The binding site on this MaoC-like domain-containing protein, from an Alphaproteobacteria bacterium, posed a mixed chemical problem. A binder had to cover aromatic and aliphatic side chains on the target's helices, satisfy the backbone of an exposed strand edge, and accommodate the charges around both.

Target sequence: MTLNEGFPEELPPLSWTLTQEQINAYAEVAGASDPIHIDPEFAKETPLGGTIGQGFLLFAVMTEQITRGLDHPESWLSDGVLDVRFRAPARPGDRLTMRAVRTVLNQDSSGDAATYEVWCEGPDGQRLIDGTTNIPVGAFD

Starting design, a 64-residue minibinder: MKTLAERTEERLADRDPFLARAILNLAEQMRKEGRVRYEVDGDEEEAEISVDPPADSRVTFRRR

Structure prediction before any mutation:
Amino acid sequence: MTLNEGFPEELPPLSWTLTQEQINAYAEVAGASDPIHIDPEFAKETPLGGTIGQGFLLFAVMTEQITRGLDHPESWLSDGVLDVRFRAPARPGDRLTMRAVRTVLNQDSSGDAATYEVWCEGPDGQRLIDGTTNIPVGAFD
Amino acid sequence: MKTLAERTEERLADRDPFLARAILNLAEQMRKEGRVRYEVDGDEEEAEISVDPPADSRVTFRRR
Repeated sequence: MTLNEGFPEELPPLSWTLTQEQINAYAEVAGASDPIHIDPEFAKETPLGGTIGQGFLLFAVMTEQITRGLDHPESWLSDGVLDVRFRAPARPGDRLTMRAVRTVLNQDSSGDAATYEVWCEGPDGQRLIDGTTNIPVGAFD
Repeated sequence: MKTLAERTEERLADRDPFLARAILNLAEQMRKEGRVRYEVDGDEEEAEISVDPPADSRVTFRRR
């Protein structure tokens, strides 16, 4: 198998609708229970005007999109790098899409095998999160 | 004491398989790294997954 076969030019997009139930469930298991996430009455009185999703909830979905998209995700799971910026919050009801496109493919048998630009699109195409991920050489040895 | 992965499987796998799978994937990666780091205006910080990153912050997940 060549490196190109294991690292598609575009990873399959991953879309879902963020819900308040999901935000509450994430808080329950991960402990991220600041009132801005889980208390609609509190959040309504802030400049945000309502609750927002946890950044690490979205980050988790981004990692899942990457894992699903790689034919051989083992090196990504063990030694991968994900380096992103949180640009804007996601809100209950938003249809979100995780996207990734390859920007570098290395033929080297060591170091990083691929680099992807990764981002989360909100309902109007706004990038809520964007950055890069590096996938080290692995399962071809 | 239960881990993030154990809590997610027990409490969320049937309720929301999509969200549960995403959290389990992150938990698998964190097991090897232990922590998530992020930068605010170039200053590196280290945070638990239970602490949301600041607005317009940069988060880097990598080995130490």

All structures here were computational predictions, and all outcomes came from scoring their interfaces, with nothing measured. Each trial mutated the parent, meaning the best binder up to that point.

## Trial 1: S50G

Binder loop residue S50 lay against target G31. With S50G, the design scored level with the parent, which was retained. Glycine only grazed target A30, G31 and A32, suggesting that the serine side chain had contributed little.

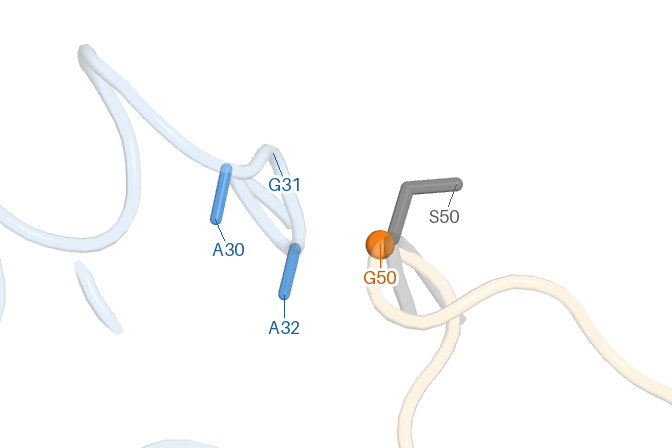
S50G beside target A30, G31 and A32, with the old side chain gray, the new one orange and target residues blue. Dashes in these pictures mark polar contacts in a single prediction; only those that persist from model to model count as bonds in the text.

## Trial 2: R7I/F18M/A22Q

Binder R7 hydrogen-bonded to the backbone of target V29. On the second helix, F18 nestled among target L14, W16 and V61, and A22 faced target A60 and V61. The triple mutant scored far below the parent.

I7 still touched V29 but could not supply the hydrogen bond, M18 left the hydrophobic patch, and the new glutamine extended to target E64. Lost aromatic packing and a polar amide on a nonpolar surface were both plausible costs.

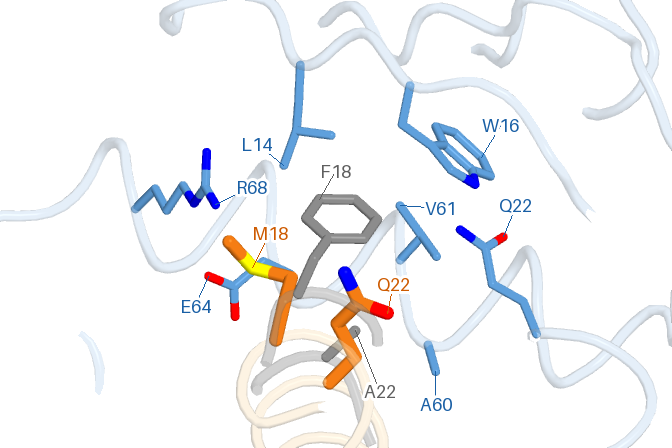
A22Q and F18M with target L14, W16, A60, V61, E64 and R68.

## Trial 3: P53V

P53, in a binder loop, contacted target G55, F56 and F86. P53V scored about the same as the parent and was not kept. Valine held both phenylalanines, although neighboring binder D52 lost its contacts with target Q54 and G55. Either small nonpolar side chain apparently sufficed.

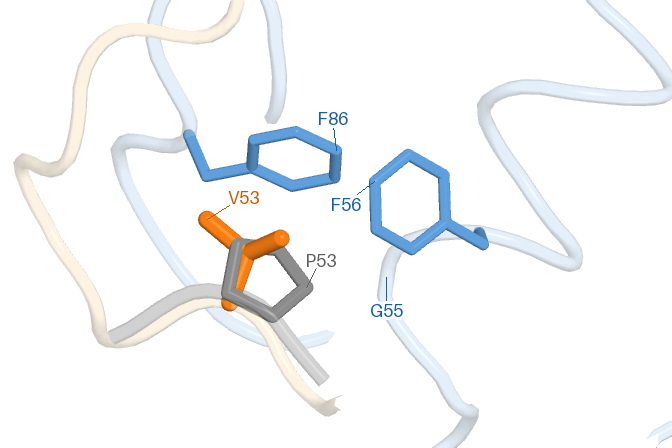
P53V near target G55, F56 and F86.

## Trial 4: I23A

On the binder's second helix, I23 leaned on target Y26. The alanine variant scored below the parent. A23 fell short of the tyrosine and only brushed target A60, so the position probably needed a longer hydrophobic side chain to cover the ring.

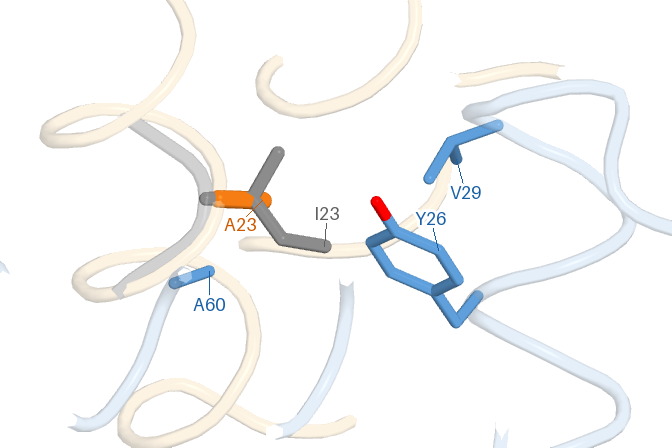
I23A with target Y26, V29 and A60.

## Trial 5: T8I/E48Y/D56E

Binder T8 and E48 had only glancing contact with target V29 and F56, respectively. D56, on the binder's third strand, paired with the backbone of target F86 and formed a salt bridge with target R87. Together the mutations scored below the parent.

I8 settled against V29, Y48 stayed peripheral, and E56 kept the backbone pairing but lost the salt bridge. Glutamate's extra methylene may have misplaced the charge, though this mutation was not tested alone.

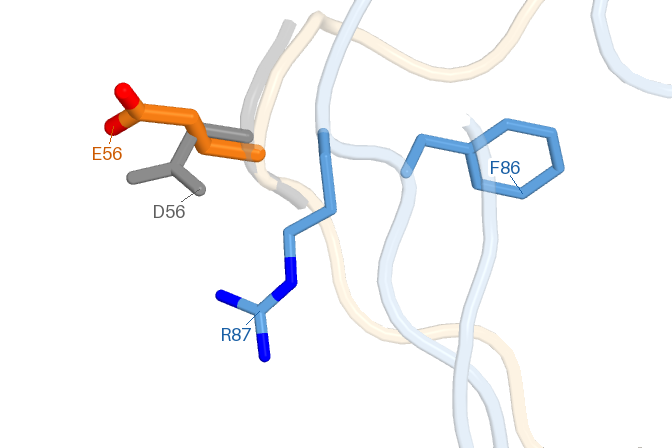
D56E beside target F86 and R87.

## Trial 6: L19Q/L26I/R58W

Binder L19 touched target Q22 and L57, and L26 covered target F59 and A60. Binder R58 formed a salt bridge with target D83 while lying against the like-charged R85. This combination scored far below the parent.

Q19 hydrogen-bonded to the backbone of target Q22, I26 kept the leucine's partners, and W58 spread over target D83, V84 and R85. The salt bridge disappeared, as did the hydrogen bond from binder D16 to target Q22. Those losses, or the added polarity beside target L57, could have been responsible.

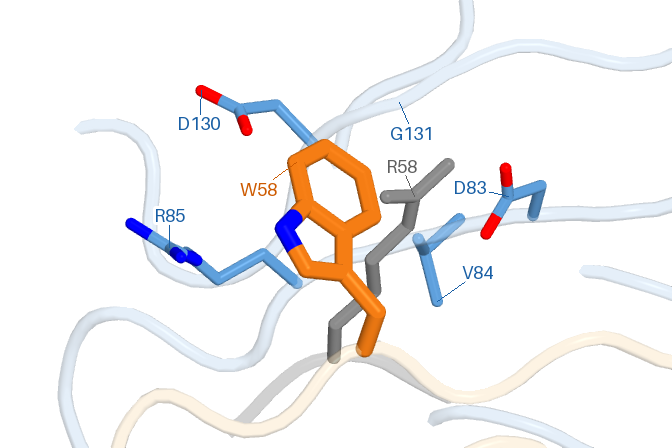
R58W with target D83, V84 and R85.

## Trial 7: L12M/R15K/R62M

On the binder's first helix, L12 touched target A25 and R15 paired with target E28, while R62, near the C terminus, rested on target V81. The variant scored on a par with the parent and was set aside.

M12 added target V29, but K15 and M62 found no steady partners. The salt bridge to E28 was perhaps dispensable, or its loss was offset by new packing, including that of binder F61 against target T63 and W76.

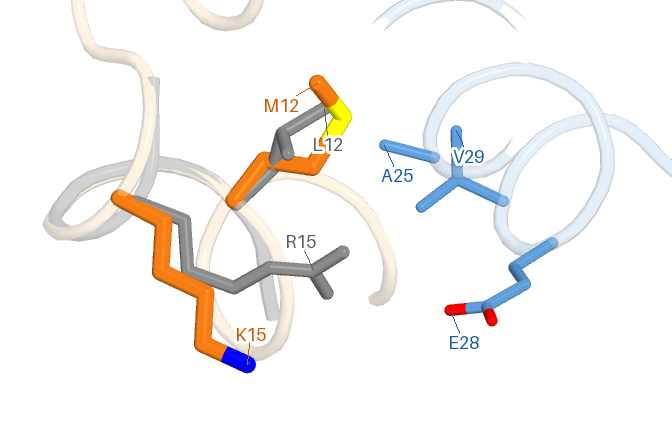
L12M and R15K opposite target A25, E28 and V29.

## Trial 8: S50A/V59I/T60K

Binder S50 adjoined target G31. On the third strand, V59 sat among target F56, F59 and F86 and paired with the backbone of V84, while binder T60 hydrogen-bonded to target D83. Scoring placed the mutant alongside the parent, which stayed.

A50 and I59 preserved their predecessors' contacts, and K60 touched D83 without the hydrogen bond. The strand seemed tolerant of changes that left its pairing and hydrophobic face intact.

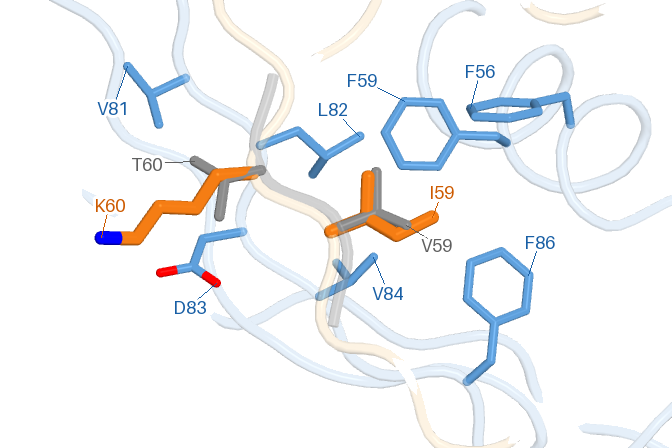
V59I and T60K with target F56, F59, D83, V84 and F86.

## Trial 9: I49P

Binder I49 lay in a loop, against target F56. I49P scored far above the parent and was carried forward.

Proline contacted target A30, and its backbone accepted a hydrogen bond from target Y26. Binder L26 and M30 now met F56. The proline ring may have restricted the loop to a shape that seated the second helix better. The hydrogen bond alone was an unlikely explanation, since it had also appeared in trial 5.

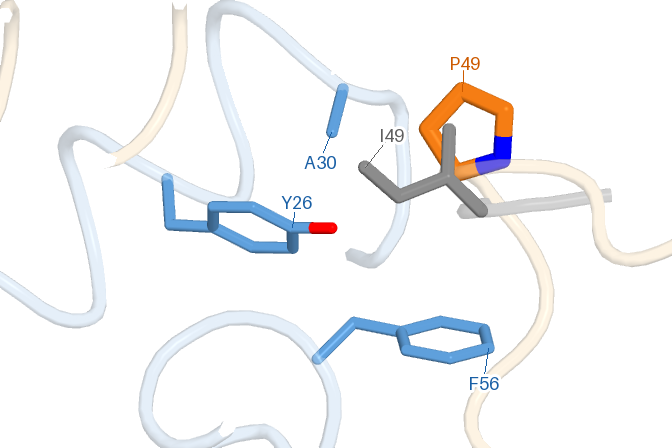
I49P among target Y26, A30 and F56.

## Trial 10: Q29M/V51A/F61Y

Binder Q29 touched target L77 and hydrogen-bonded to its backbone, and V51 skimmed target F56. Binder F61 contacted target F59, T63, W76, V81 and L82. The triple mutant scored above the parent and replaced it.

M29 lay against target F59, T63, W76 and L77, taking over much of the phenylalanine's former surface. Y61 supplied a hydrogen bond to the L77 backbone while staying paired with L82, and A51 moved against F56. Positions 29 and 61 seemed to have traded polar and nonpolar roles, but no single mutation could be credited.

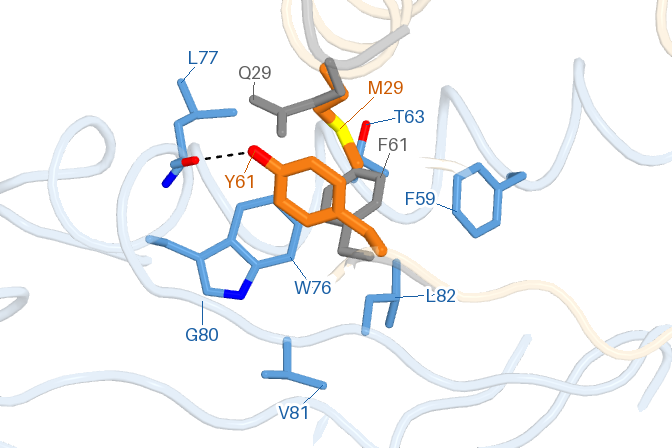
F61Y and Q29M with target F59, T63, W76, L77 and L82.

## Trial 11: F18L/L19K/V59P

Binder F18 covered target L14, W16 and V61, L19 met target Q22 and L57, and V59 joined the target's phenylalanine cluster while pairing with V84. The result scored far below the parent.

The variant could not be placed reliably on the target, leaving no contacts to interpret. Proline lacks the amide hydrogen used in strand pairing, lysine would bring charge near L57, and leucine offers less surface than phenylalanine. Any of these might have contributed.

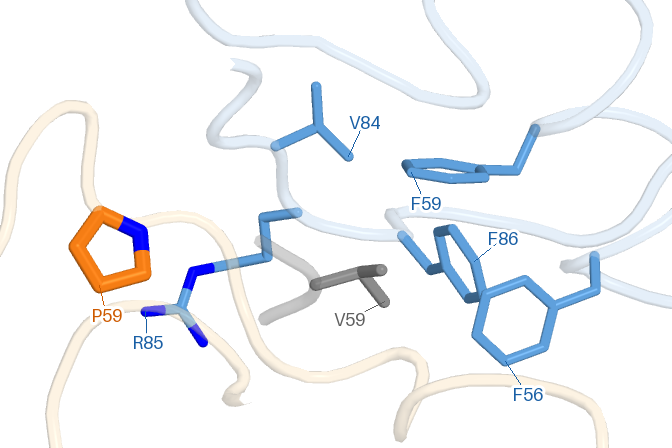
V59P, with the variant overlaid on the parent's pose, near target F56, F59, V84 and F86.

## Trial 12: I23L

Binder I23 now contacted target V29 as well as Y26. I23L scored neither clearly above nor below the parent and was not adopted. Leucine retained the Y26 contact that alanine had lost, supporting the idea that reaching the ring mattered more than branching.

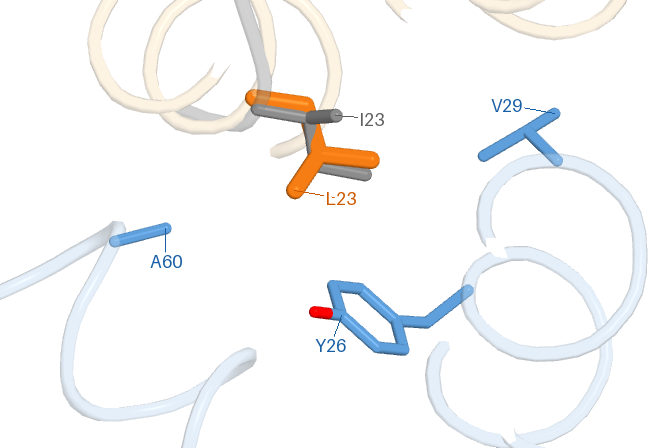
I23L with target Y26, V29 and A60.

## Trial 13: Y61W

Binder Y61 rested on target L77 and hydrogen-bonded to its backbone. Tryptophan here scored far below the parent.

W61 touched target W76, L77, G80, V81 and L82, but the hydrogen bond to L77 vanished and binder M29 lost contact with that residue. Because phenylalanine had served earlier without a hydroxyl, the indole's bulk was probably part of the cost.

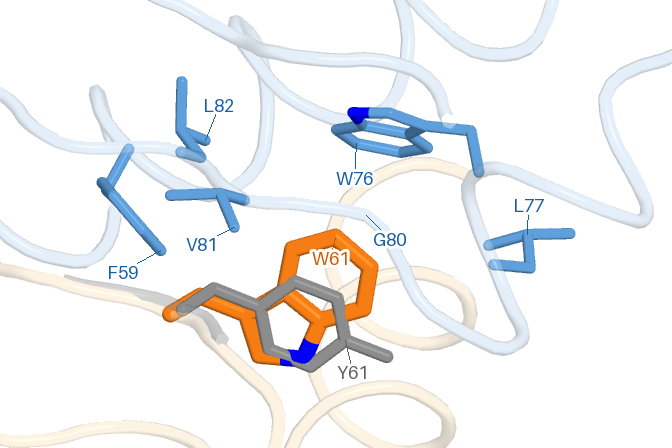
Y61W beside target W76, L77, G80, V81 and L82.

## Trial 14: A22S/P49L/R58M

Binder A22 faced target A60 and V61, P49 by now only lightly touched target Y26 and A30, and R58 paired with target D83. These mutations left the design scoring far below the parent.

S22 put a hydroxyl against the same nonpolar surface, and M58 touched target D83 and R85 without a salt bridge. L49 made a backbone hydrogen bond to Y26 and contacted target F56, which binder L26 lost. This resembled a partial reversal of trial 9, although all three changes could have mattered.

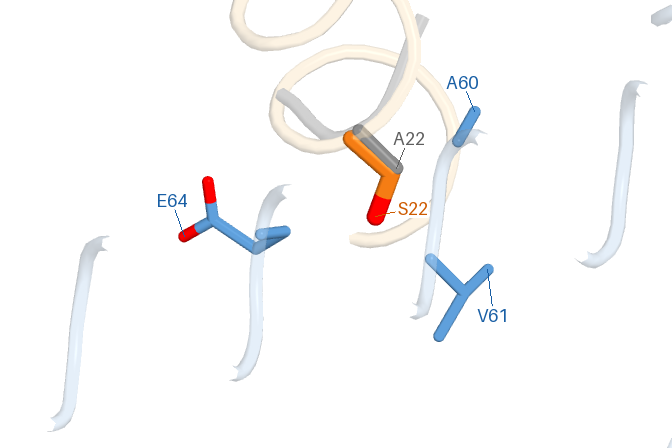
A22S facing target A60, V61 and E64.

## Trial 15: A22D

This trial changed only binder A22, whose methyl group sat against target A60 and V61. A22D scored far below the parent. Aspartate kept those neighbors and approached target E64, while binder D16 lost its hydrogen bond to target Q22. Burying a carboxylate on a nonpolar patch, next to another negative charge, was the likely penalty.

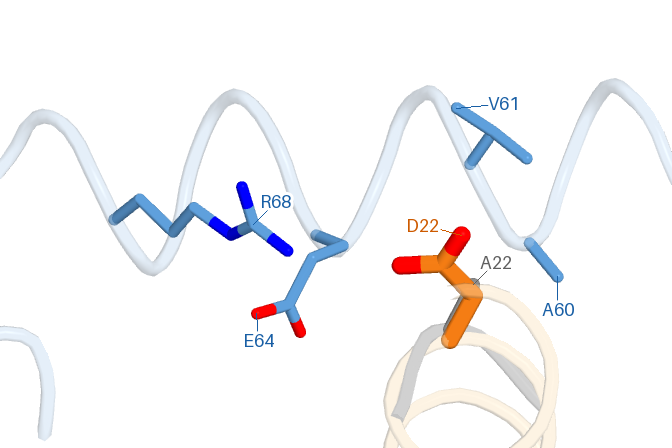
A22D with target A60, V61, E64 and R68.

## Trial 16: R62K

In this parent, binder R62 touched target V81 and formed a salt bridge with D83. The lysine variant scored even with the parent and was not kept. K62 held V81 but lost the bridge, while binder R11 gained one with target E28. The pairing at position 62 appeared to be minor or readily compensated.

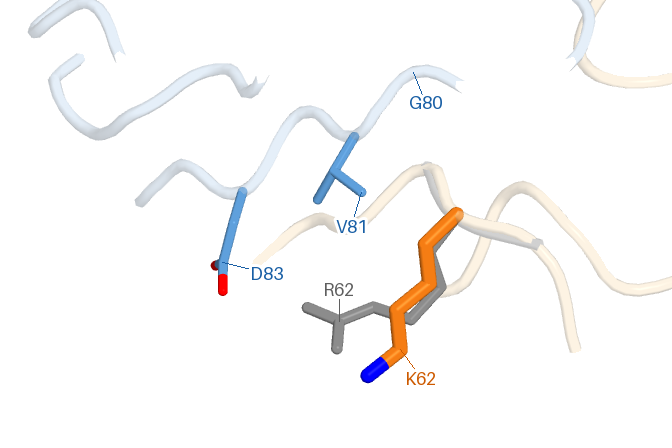
R62K near target G80, V81 and D83.

## Trial 17: A22Y/I23V/P53L

Binder A22 contacted target A60 and V61, I23 met target Y26 and V29, and P53 lay on target F56. The combination scored below the parent.

Y22 extended to target E64, V23 kept only Y26, and L53 added target G55 and F86. Binder F18 came away from target L14 and W16, possibly displaced by the tyrosine one helical turn along. The drop was smaller than with aspartate, so size alone did not seem to govern position 22.

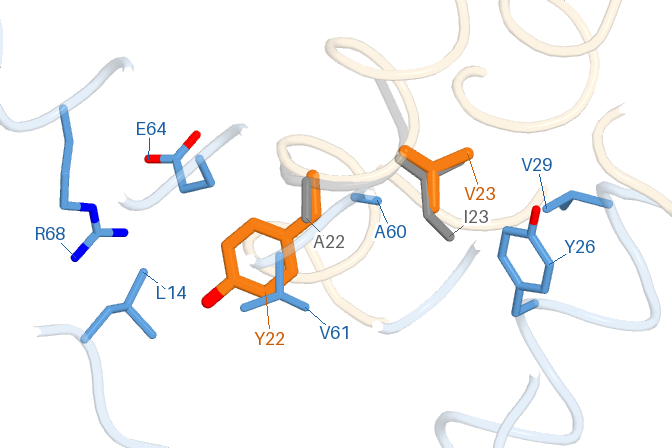
A22Y and I23V with target L14, Y26, V29, A60, V61 and E64.

## Trial 18: D52E/A55E/R62Y

Binder D52 touched target A32 and hydrogen-bonded to H37. Binder A55 sat at the fringe of target F86, R87 and A88, and R62 engaged target V81 and D83. This variant scored below the parent.

E52 kept the hydrogen bond but lost the close packing, E55 stayed marginal, and Y62 gave up the arginine's contacts. Looser loop contacts may have been the cost, but salt bridges formed elsewhere, and the contacts did not clearly explain the result.

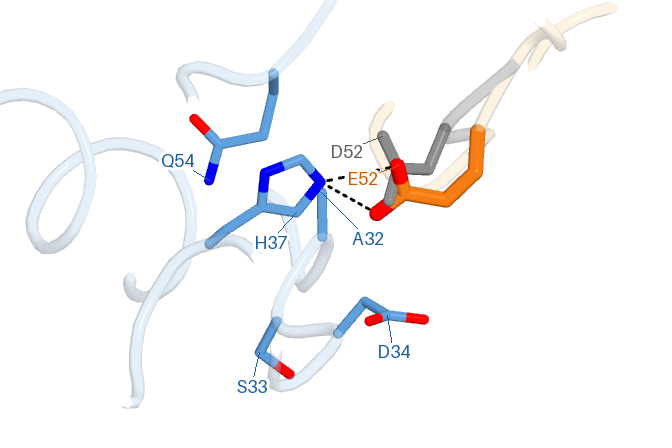
D52E near target A32, D34, H37 and Q54.

## The final design

The best design came from trial 10. It carried Q29M/I49P/V51A/F61Y, scored far above the start and had a confidently predicted interface.

Final sequence: MKTLAERTEERLADRDPFLARAILNLAEMMRKEGRVRYEVDGDEEEAEPSADPPADSRVTYRRR

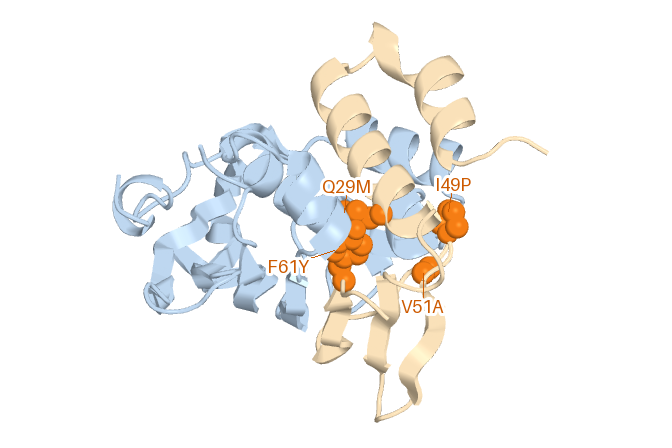
The final complex, with the target pale blue, the binder pale orange and side chains that differ from the start as orange spheres.

The predictions favored a hydrophobic binder helix beside a strand paired with target L82, V84 and F86. On the helix, this meant an aromatic F18, aliphatic L19 and L26, a small nonpolar A22, and isoleucine or leucine at 23 to reach target Y26. On the strand, it meant valine or isoleucine at 59 against the target's phenylalanines, with D56 and R58 near opposite charges. Of these positions, only 22 and 23 were tested singly.

The clearest predicted gain came from proline at binder position 49. Methionine at 29 and tyrosine at 61, sharing the surface around target L77, were favored as a set with alanine at 51. Binder positions 50, 53 and 62 tolerated modest changes. The predictions argued against negative charge at 22 and tryptophan at 61 and, less directly, against other polar residues at 19 or 22 and proline within the paired strand.